Biochemist: The target is PaaJ, a phenylacetate-CoA oxygenase subunit from Actinomycetota, possibly just one domain. Its site spans helices, strands and loops, mixing charged and hydrophobic patches.

The target sequence is: MTAARTAIAPEMVRSSLKSVMDPEYGTLSIVDLGIVDDVAVDGDRVTVTLLPTMAGCPAREVIESDVLTALQTQGLTNVEVVWRLDGSWAPRMLSPLAVDQLGREFSIAIRHDGVLPTCPICEKPSLREVSPVGPTRCRAVAWCDACRNVVEVVG

The starting minibinder is: NEDLEILKNLIKKSKKYIKRRIRIFFKRLKNSKNPKKLKKALKFVIWLIIREISFIIYVIKKVIKKLQ

Modelled complex:
């Protein structure tokens, strides 16, 4: 019995997607990472538009599978996942929780418009970039002169 | 030598990164019985490990050239 139900609210779908964790970080949801671009509902049809953060093709397969599973568990059987591949993801799309956890748990600094933040480890303005983003890596590498630690840079 | 210090720190961070990715995969294996989803997750973990190792090799070569 699948046709008779209450109207699907996009907010309920987005809330369900908070249970889908990023396969690289494990403890941050795809919502907190700004991967969920849009949720559209047309009758019983749900379209979830996802935005990659520079993750490779295998990450998208894992995320898509987990999205479908999470929504099917909520009783949504007519779900389409669409990837927006225009490169529009930006660090401002990270939730405050994601910025905090990336810094504290993964030693990742968030760079906005080329401006390096304070070191997420020691909180001093002592980061300098020592390697840009390369063909095999989606994050730049910085060095903190104060606490003498490597810090990865998103943005 | 600052380049060597940075390299040692990067290797330590990459080892920790790889161990964490393996732990996350085994948690998924423990919590799921869907073989298609597990295959996708395994493919991703292997891809991440190869990417990390390739980057470390690149940095090692770069540091060796500077010491010449």

Structural biologist: Every structure and binding outcome here comes from computational prediction rather than measurement. The binder presents two helices. Mutated residues are always the binder's, and the partners we name for them are the target's.

Biochemist: Glu5 rests on Trp143 and pairs with Arg148, while Ile24 skims the target's Pro23–Gly26 loop. Could E5D+I24M give a tighter hold?

Structural biologist: No, the predicted hold stays similar, so we keep the starting design. The shorter Asp5 retains the salt bridge but leaves Trp143, and Met24 meets Gly26, perhaps an even trade.

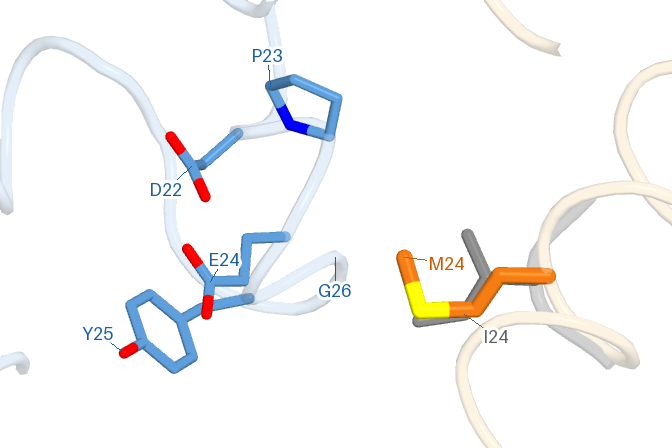
I24M beside target residues Asp22 to Gly26, with the old side chain gray, the new one orange and the target blue. In every panel, a dashed line is a polar contact in that particular model; the text counts only contacts that most of the models share.

Biochemist: Phe44 lies against the target's Pro23, Glu24, Pro58 and Ala59. Does I24L+F44Y, which also changes that loop-skimming isoleucine, improve binding?

Structural biologist: No, predicted binding is neither better nor worse. Leu24 reaches Gly26, and Tyr44 adds Val62 to the old partners. Both probably preserve the original chemistry.

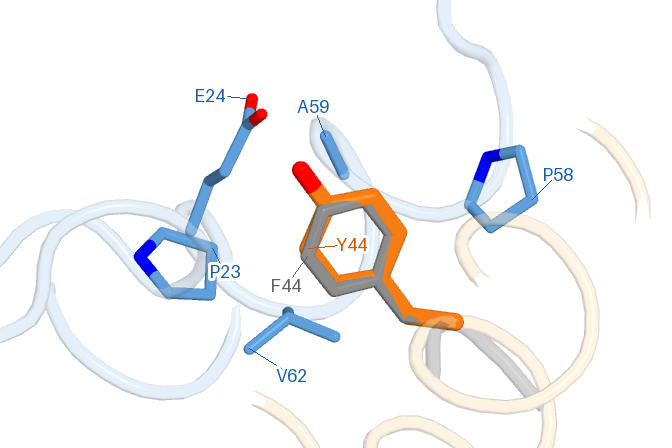
F44Y with target Pro23, Glu24, Pro58, Ala59 and Val62.

Biochemist: Lys37 touches Ser65, pairs with Asp66 and hydrogen-bonds to Thr69. True or false: E5L+K37Q, also replacing Arg148's partner, would cost binding.

Structural biologist: False, predicted binding is retained, though both salt bridges go. Leu5 stays on Trp143, and Gln37 hydrogen-bonds to Ser65 and Thr69, which may compensate.

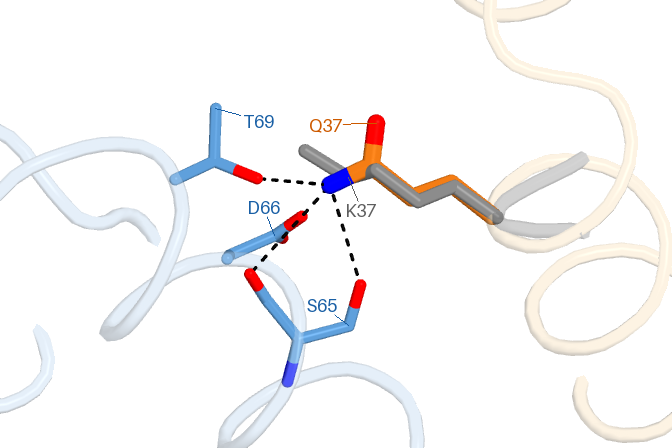
K37Q with target Ser65, Asp66 and Thr69.

Biochemist: Tyr17 leans on and hydrogen-bonds to the target's Glu24, and Arg28 pairs with Asp66. Could Y17G+R28Q tighten the hold?

Structural biologist: No, the predicted hold is looser, so it is dropped. Neither replacement keeps a lasting contact. The lost salt bridge, the lost ring or glycine's tendency to destabilize helices could each be responsible.

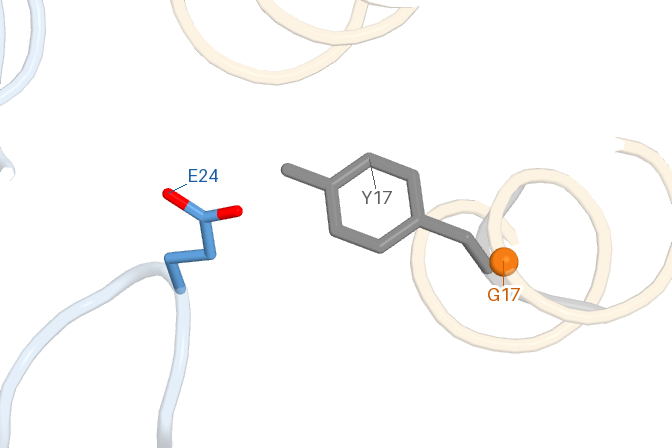
Y17G with target Glu24.

Biochemist: Lys13 hydrogen-bonds to the Phe106 backbone and touches Val150 and Glu152, while Val59 has no regular partner. Is K13Y+V59E an improvement?

Structural biologist: Yes, a predicted improvement, and it becomes the best design so far. Tyr13 keeps those contacts and adds a hydrogen bond to Glu152, while Glu59 forms one with Ser131. A rigid ring with a polar tip plausibly suits this mixed patch, but either mutation could explain the gain.

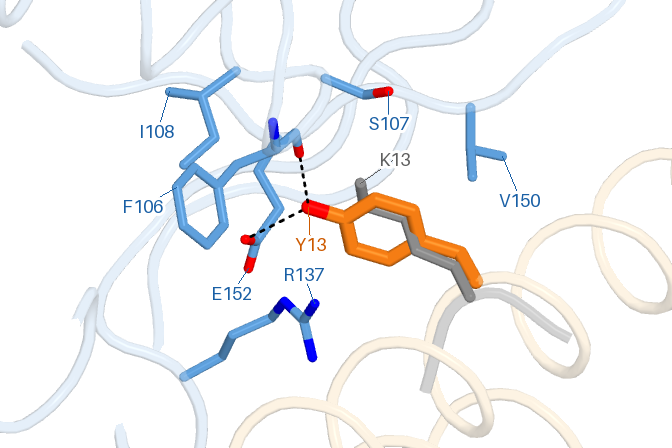
K13Y with target Phe106, Val150 and Glu152.

Biochemist: In that design, Arg51 grazes Thr136 and Cys138, and Ser54 touches Thr136. True or false: R51I+S54Q would cost binding.

Structural biologist: False, modelled binding holds level, so it isn't adopted. Ile51 only brushes Thr136 and Gln54 loses contact, suggesting the original residues contribute little.

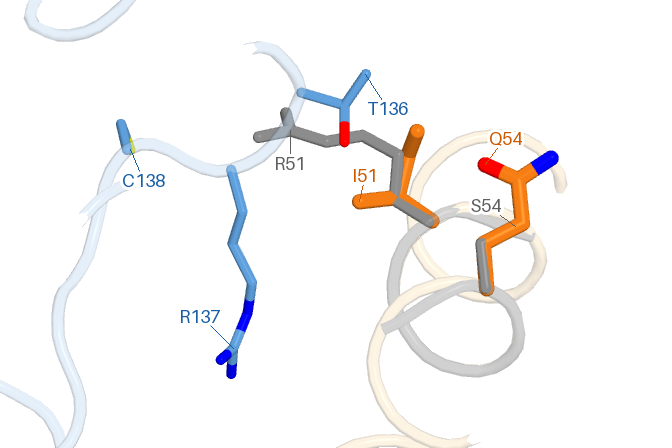
R51I+S54Q with target Thr136, Arg137 and Cys138.

Biochemist: Glu2 pairs with Arg128 near the like-charged Asp145, and Ala41 just reaches Val62. Could E2D+A41L strengthen the grip?

Structural biologist: No, the computed grip is similar. Asp2 adds a salt bridge to Arg148 but remains near Asp145, and Leu41 only grazes Pro23 and Val62. The binder's Glu52 loses Arg137, possibly offsetting any benefit.

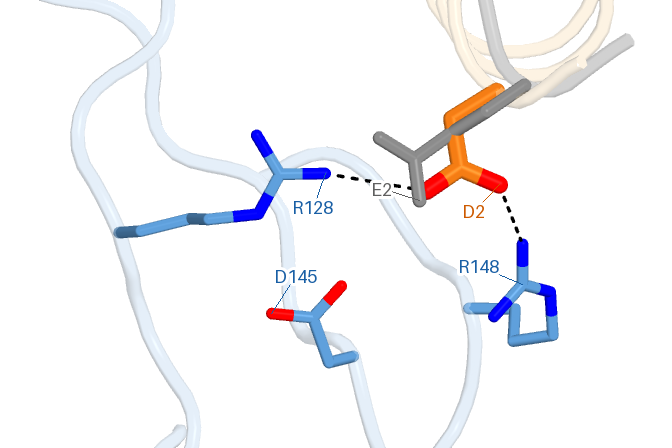
E2D with target Arg128, Asp145 and Arg148.

Biochemist: Leu48 sits against the target's Glu24, and Lys62 brushes Val130 and Ser131. Does L48M+K62R improve binding?

Structural biologist: No, it is predicted to be neither better nor worse. Met48 still meets Glu24 and Arg62 hardly reaches Val130, as one might expect of conservative swaps.

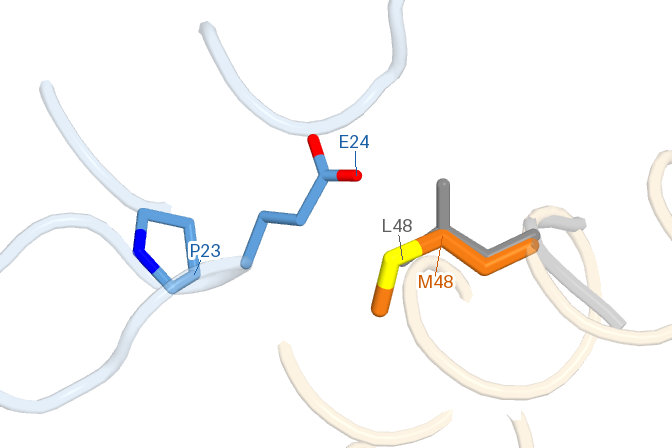
L48M with target Pro23 and Glu24.

Biochemist: Arg21 touches Phe106 and engages the target's Glu24 through a salt bridge and a backbone hydrogen bond. Glu52 pairs with Arg137. True or false: R21A+E52H would cost binding.

Structural biologist: False, it gains predicted binding and is now the best design so far. Ala21 loses contact, His52 lies against Pro135, and the binder's Tyr17 settles onto target Glu24 and hydrogen-bonds to Arg139. Removing arginine may make room for that tyrosine, and histidine's ring may suit proline, but the effects can't be separated.

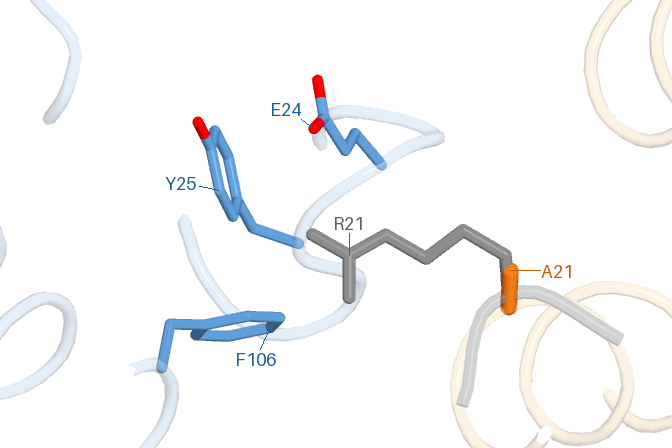
R21A with target Glu24, Tyr25 and Phe106.

Biochemist: Arg51 now hydrogen-bonds to the Pro135 backbone, near the like-charged Arg137, and Ala41 still grazes Val62. Could A41D+R51N tighten the hold?

Structural biologist: No, the modelled hold stays similar, so we pass it over. Both new residues make only glancing contact. Relief from charge repulsion may balance the lost hydrogen bond.

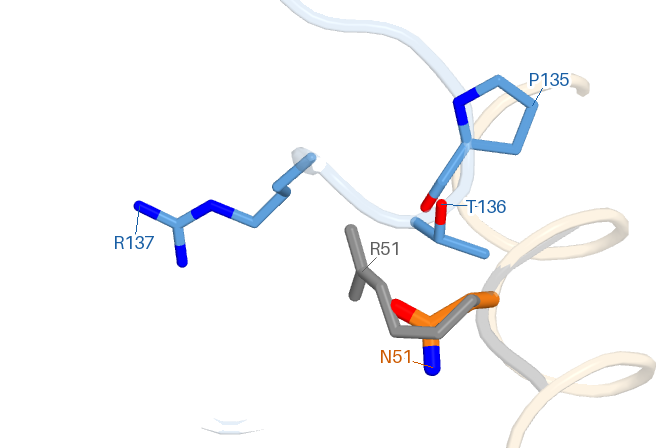
R51N with target Pro135, Thr136 and Arg137.

Biochemist: Asn9 touches Trp143, Asn149 and Val150, and hydrogen-bonds to the backbones of Arg148 and Val150. Is N9K+R51N, again giving up the Pro135 bond, an improvement?

Structural biologist: No, computed binding is about level. Lys9 lies along Trp143 and Val150 and hydrogen-bonds to Asn149 and the Arg148 backbone, apparently an adequate substitute. Asn51 just brushes Pro135.

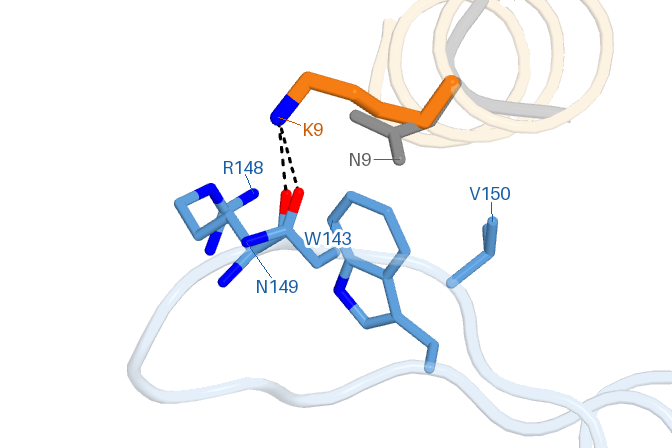
N9K with target Trp143, Arg148, Asn149 and Val150.

Biochemist: Tyr17 contacts the target's Glu24, Phe106 and Arg139, and Lys40 touches Glu61. True or false: Y17N+K40F would cost binding.

Structural biologist: False, predicted binding is retained. Asn17 scarcely reaches Glu24, while Phe40 spreads across Glu61, Val62 and Ser65. Either that compensates or the tyrosine is dispensable.

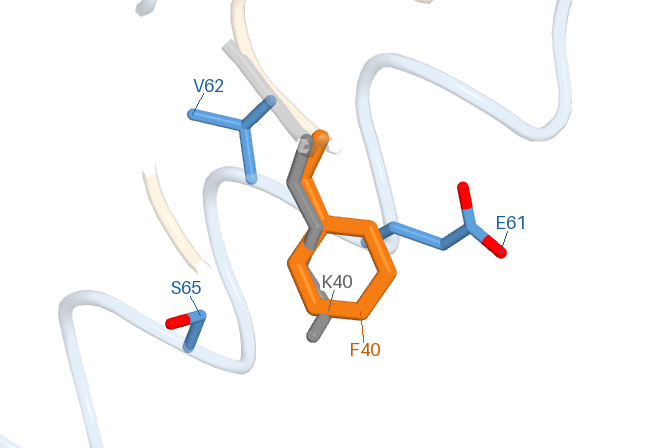
K40F with target Glu61, Val62 and Ser65.

Biochemist: Lys37 engages Asp66 and Thr69, while Leu48 now only skims the target's Glu24 and Thr136. Could K37S+L48Y give a firmer hold?

Structural biologist: No, the expected hold is similar. Ser37 gives up the lysine's bonds. Tyr48 rests on Glu24 and Thr136 and hydrogen-bonds to Glu24, but the binder's Tyr17 loses its own bond there, so this looks like an exchange.

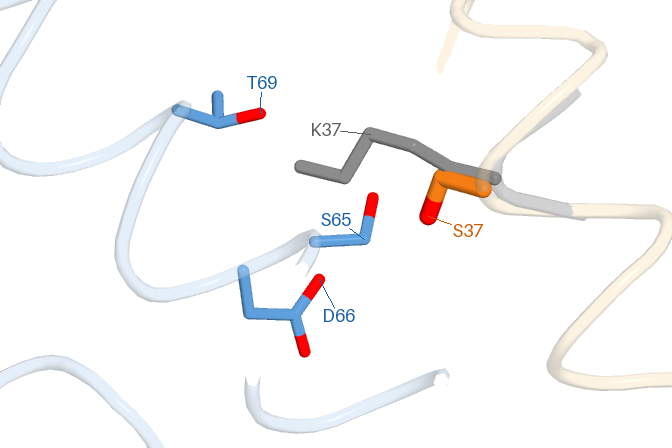
K37S with target Ser65, Asp66 and Thr69.

Biochemist: N9E+Y17N replaces both the asparagine bonded to the target's strand and the tyrosine bonded to its Glu24 and Arg139. Does binding improve?

Structural biologist: No, it is neither better nor worse in the prediction. Glu9 keeps only Trp143, and Asn17 loses contact. Neither original seems essential, though the binder's Arg20 may help by bonding to the target's Glu24 backbone.

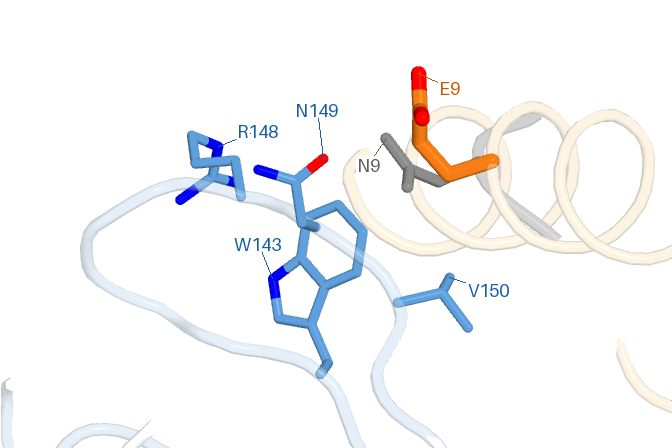
N9E with target Trp143, Arg148, Asn149 and Val150.

Biochemist: True or false: N9V+A41S, changing that strand-bonded asparagine and the alanine beside Val62, would cost binding.

Structural biologist: False, modelled binding is retained. Val9 covers Trp143, Asn149 and Val150 without hydrogen bonds, again suggesting these are optional. Ser41 stays at the fringe of Val62.

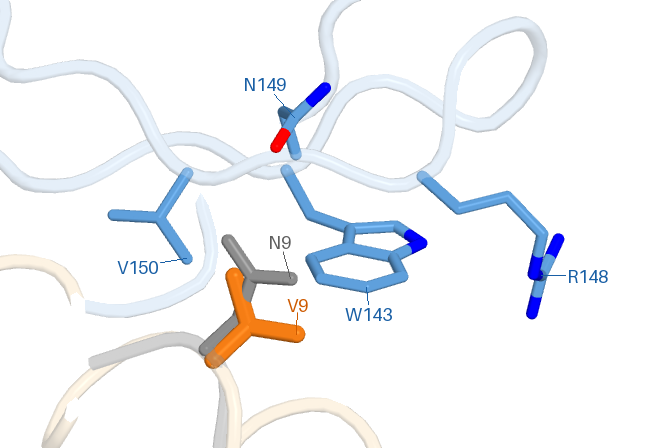
N9V with target Trp143, Arg148, Asn149 and Val150.

Biochemist: Ile24 now rests on Tyr25 and Gly26, and Phe55 on Gly134, Pro135 and Val141. Could I24K+F55V tighten the hold?

Structural biologist: No, the predicted hold loosens, and it is set aside. Lys24 only skims Pro23 and Gly26, and Val55 only Val133. Valine is probably too small to replace the ring, though lost hydrophobic contact at either position could matter.

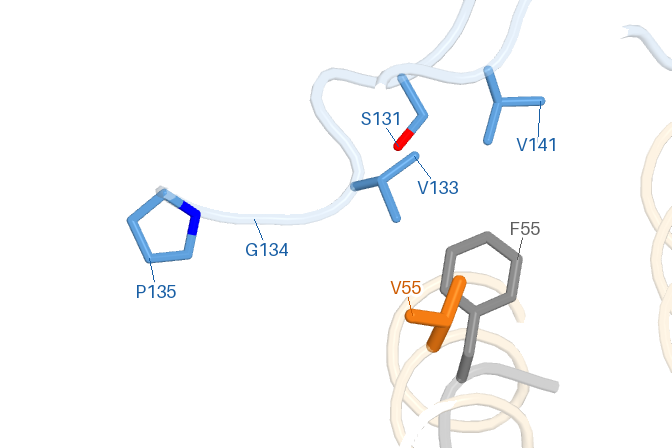
F55V with target Val133, Gly134, Pro135 and Val141.

Biochemist: Does I24Y+H52L, replacing the isoleucine on Tyr25 and Gly26 and the histidine on Pro135, improve binding?

Structural biologist: No, it is a predicted regression. Tyr24 shifts to Pro23, and Leu52 still meets Pro135. The binder's Trp47 loses Thr136 and its Arg51 loses the Pro135 bond, hinting at a poorer fit along that loop, with either mutation a possible cause.

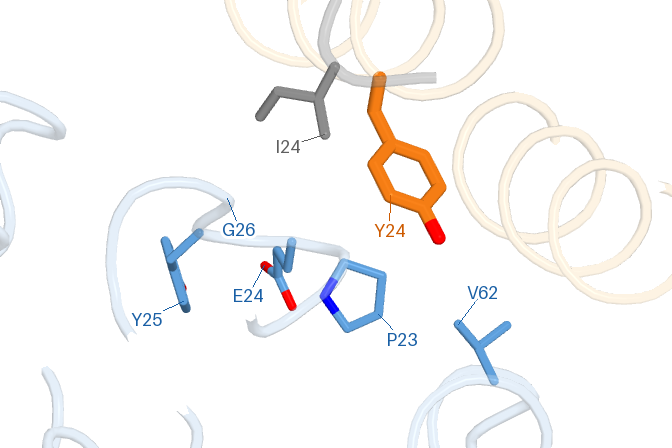
I24Y with target Pro23, Glu24, Tyr25 and Gly26.

Biochemist: Which design is best overall?

Structural biologist: The one carrying K13Y+R21A+E52H+V59E, predicted to bind better than the start, with a confidently modelled interface.

Its sequence is: NEDLEILKNLIKYSKKYIKRAIRIFFKRLKNSKNPKKLKKALKFVIWLIIRHISFIIYEIKKVIKKLQ

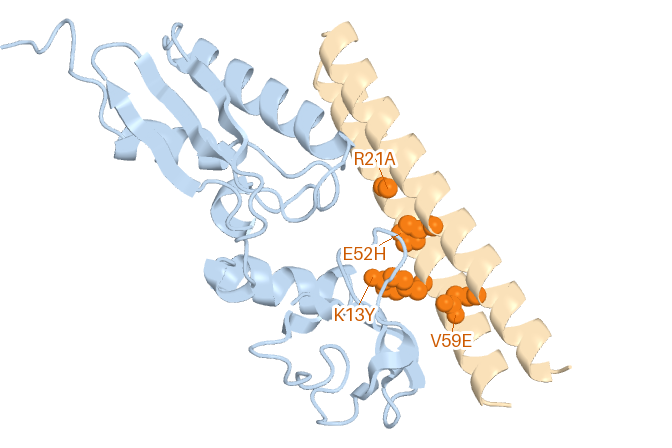
The final complex, with the target pale blue, the binder pale orange and the side chains that differ from the start as orange spheres.

Biochemist: What does this target want from a binder?

Structural biologist: The predictions favor rings against its nonpolar patches: binder Tyr13 by Phe106, Val150 and Glu152, and His52 and Phe55 by Pro135. Binder Phe44 and Trp47 cover the Pro58 region, though neither is tested with a nonaromatic replacement. The gains also include a small residue at binder position 21 and glutamate at 59, whose bond to Ser131 is absent from the final model. Each arrives in a pair, so individual credit is uncertain.

Medium-sized hydrophobic residues suit binder position 24, and Arg28, facing target Asp66, is worth keeping. Binder positions 9, 37, 41, 48 and 51 tolerate variety, and extra salt bridges don't guarantee better predicted binding. The combinations to avoid are glycine at 17 with loss of Arg28, lysine at 24 with a shrunken 55, and tyrosine at 24 with leucine at 52.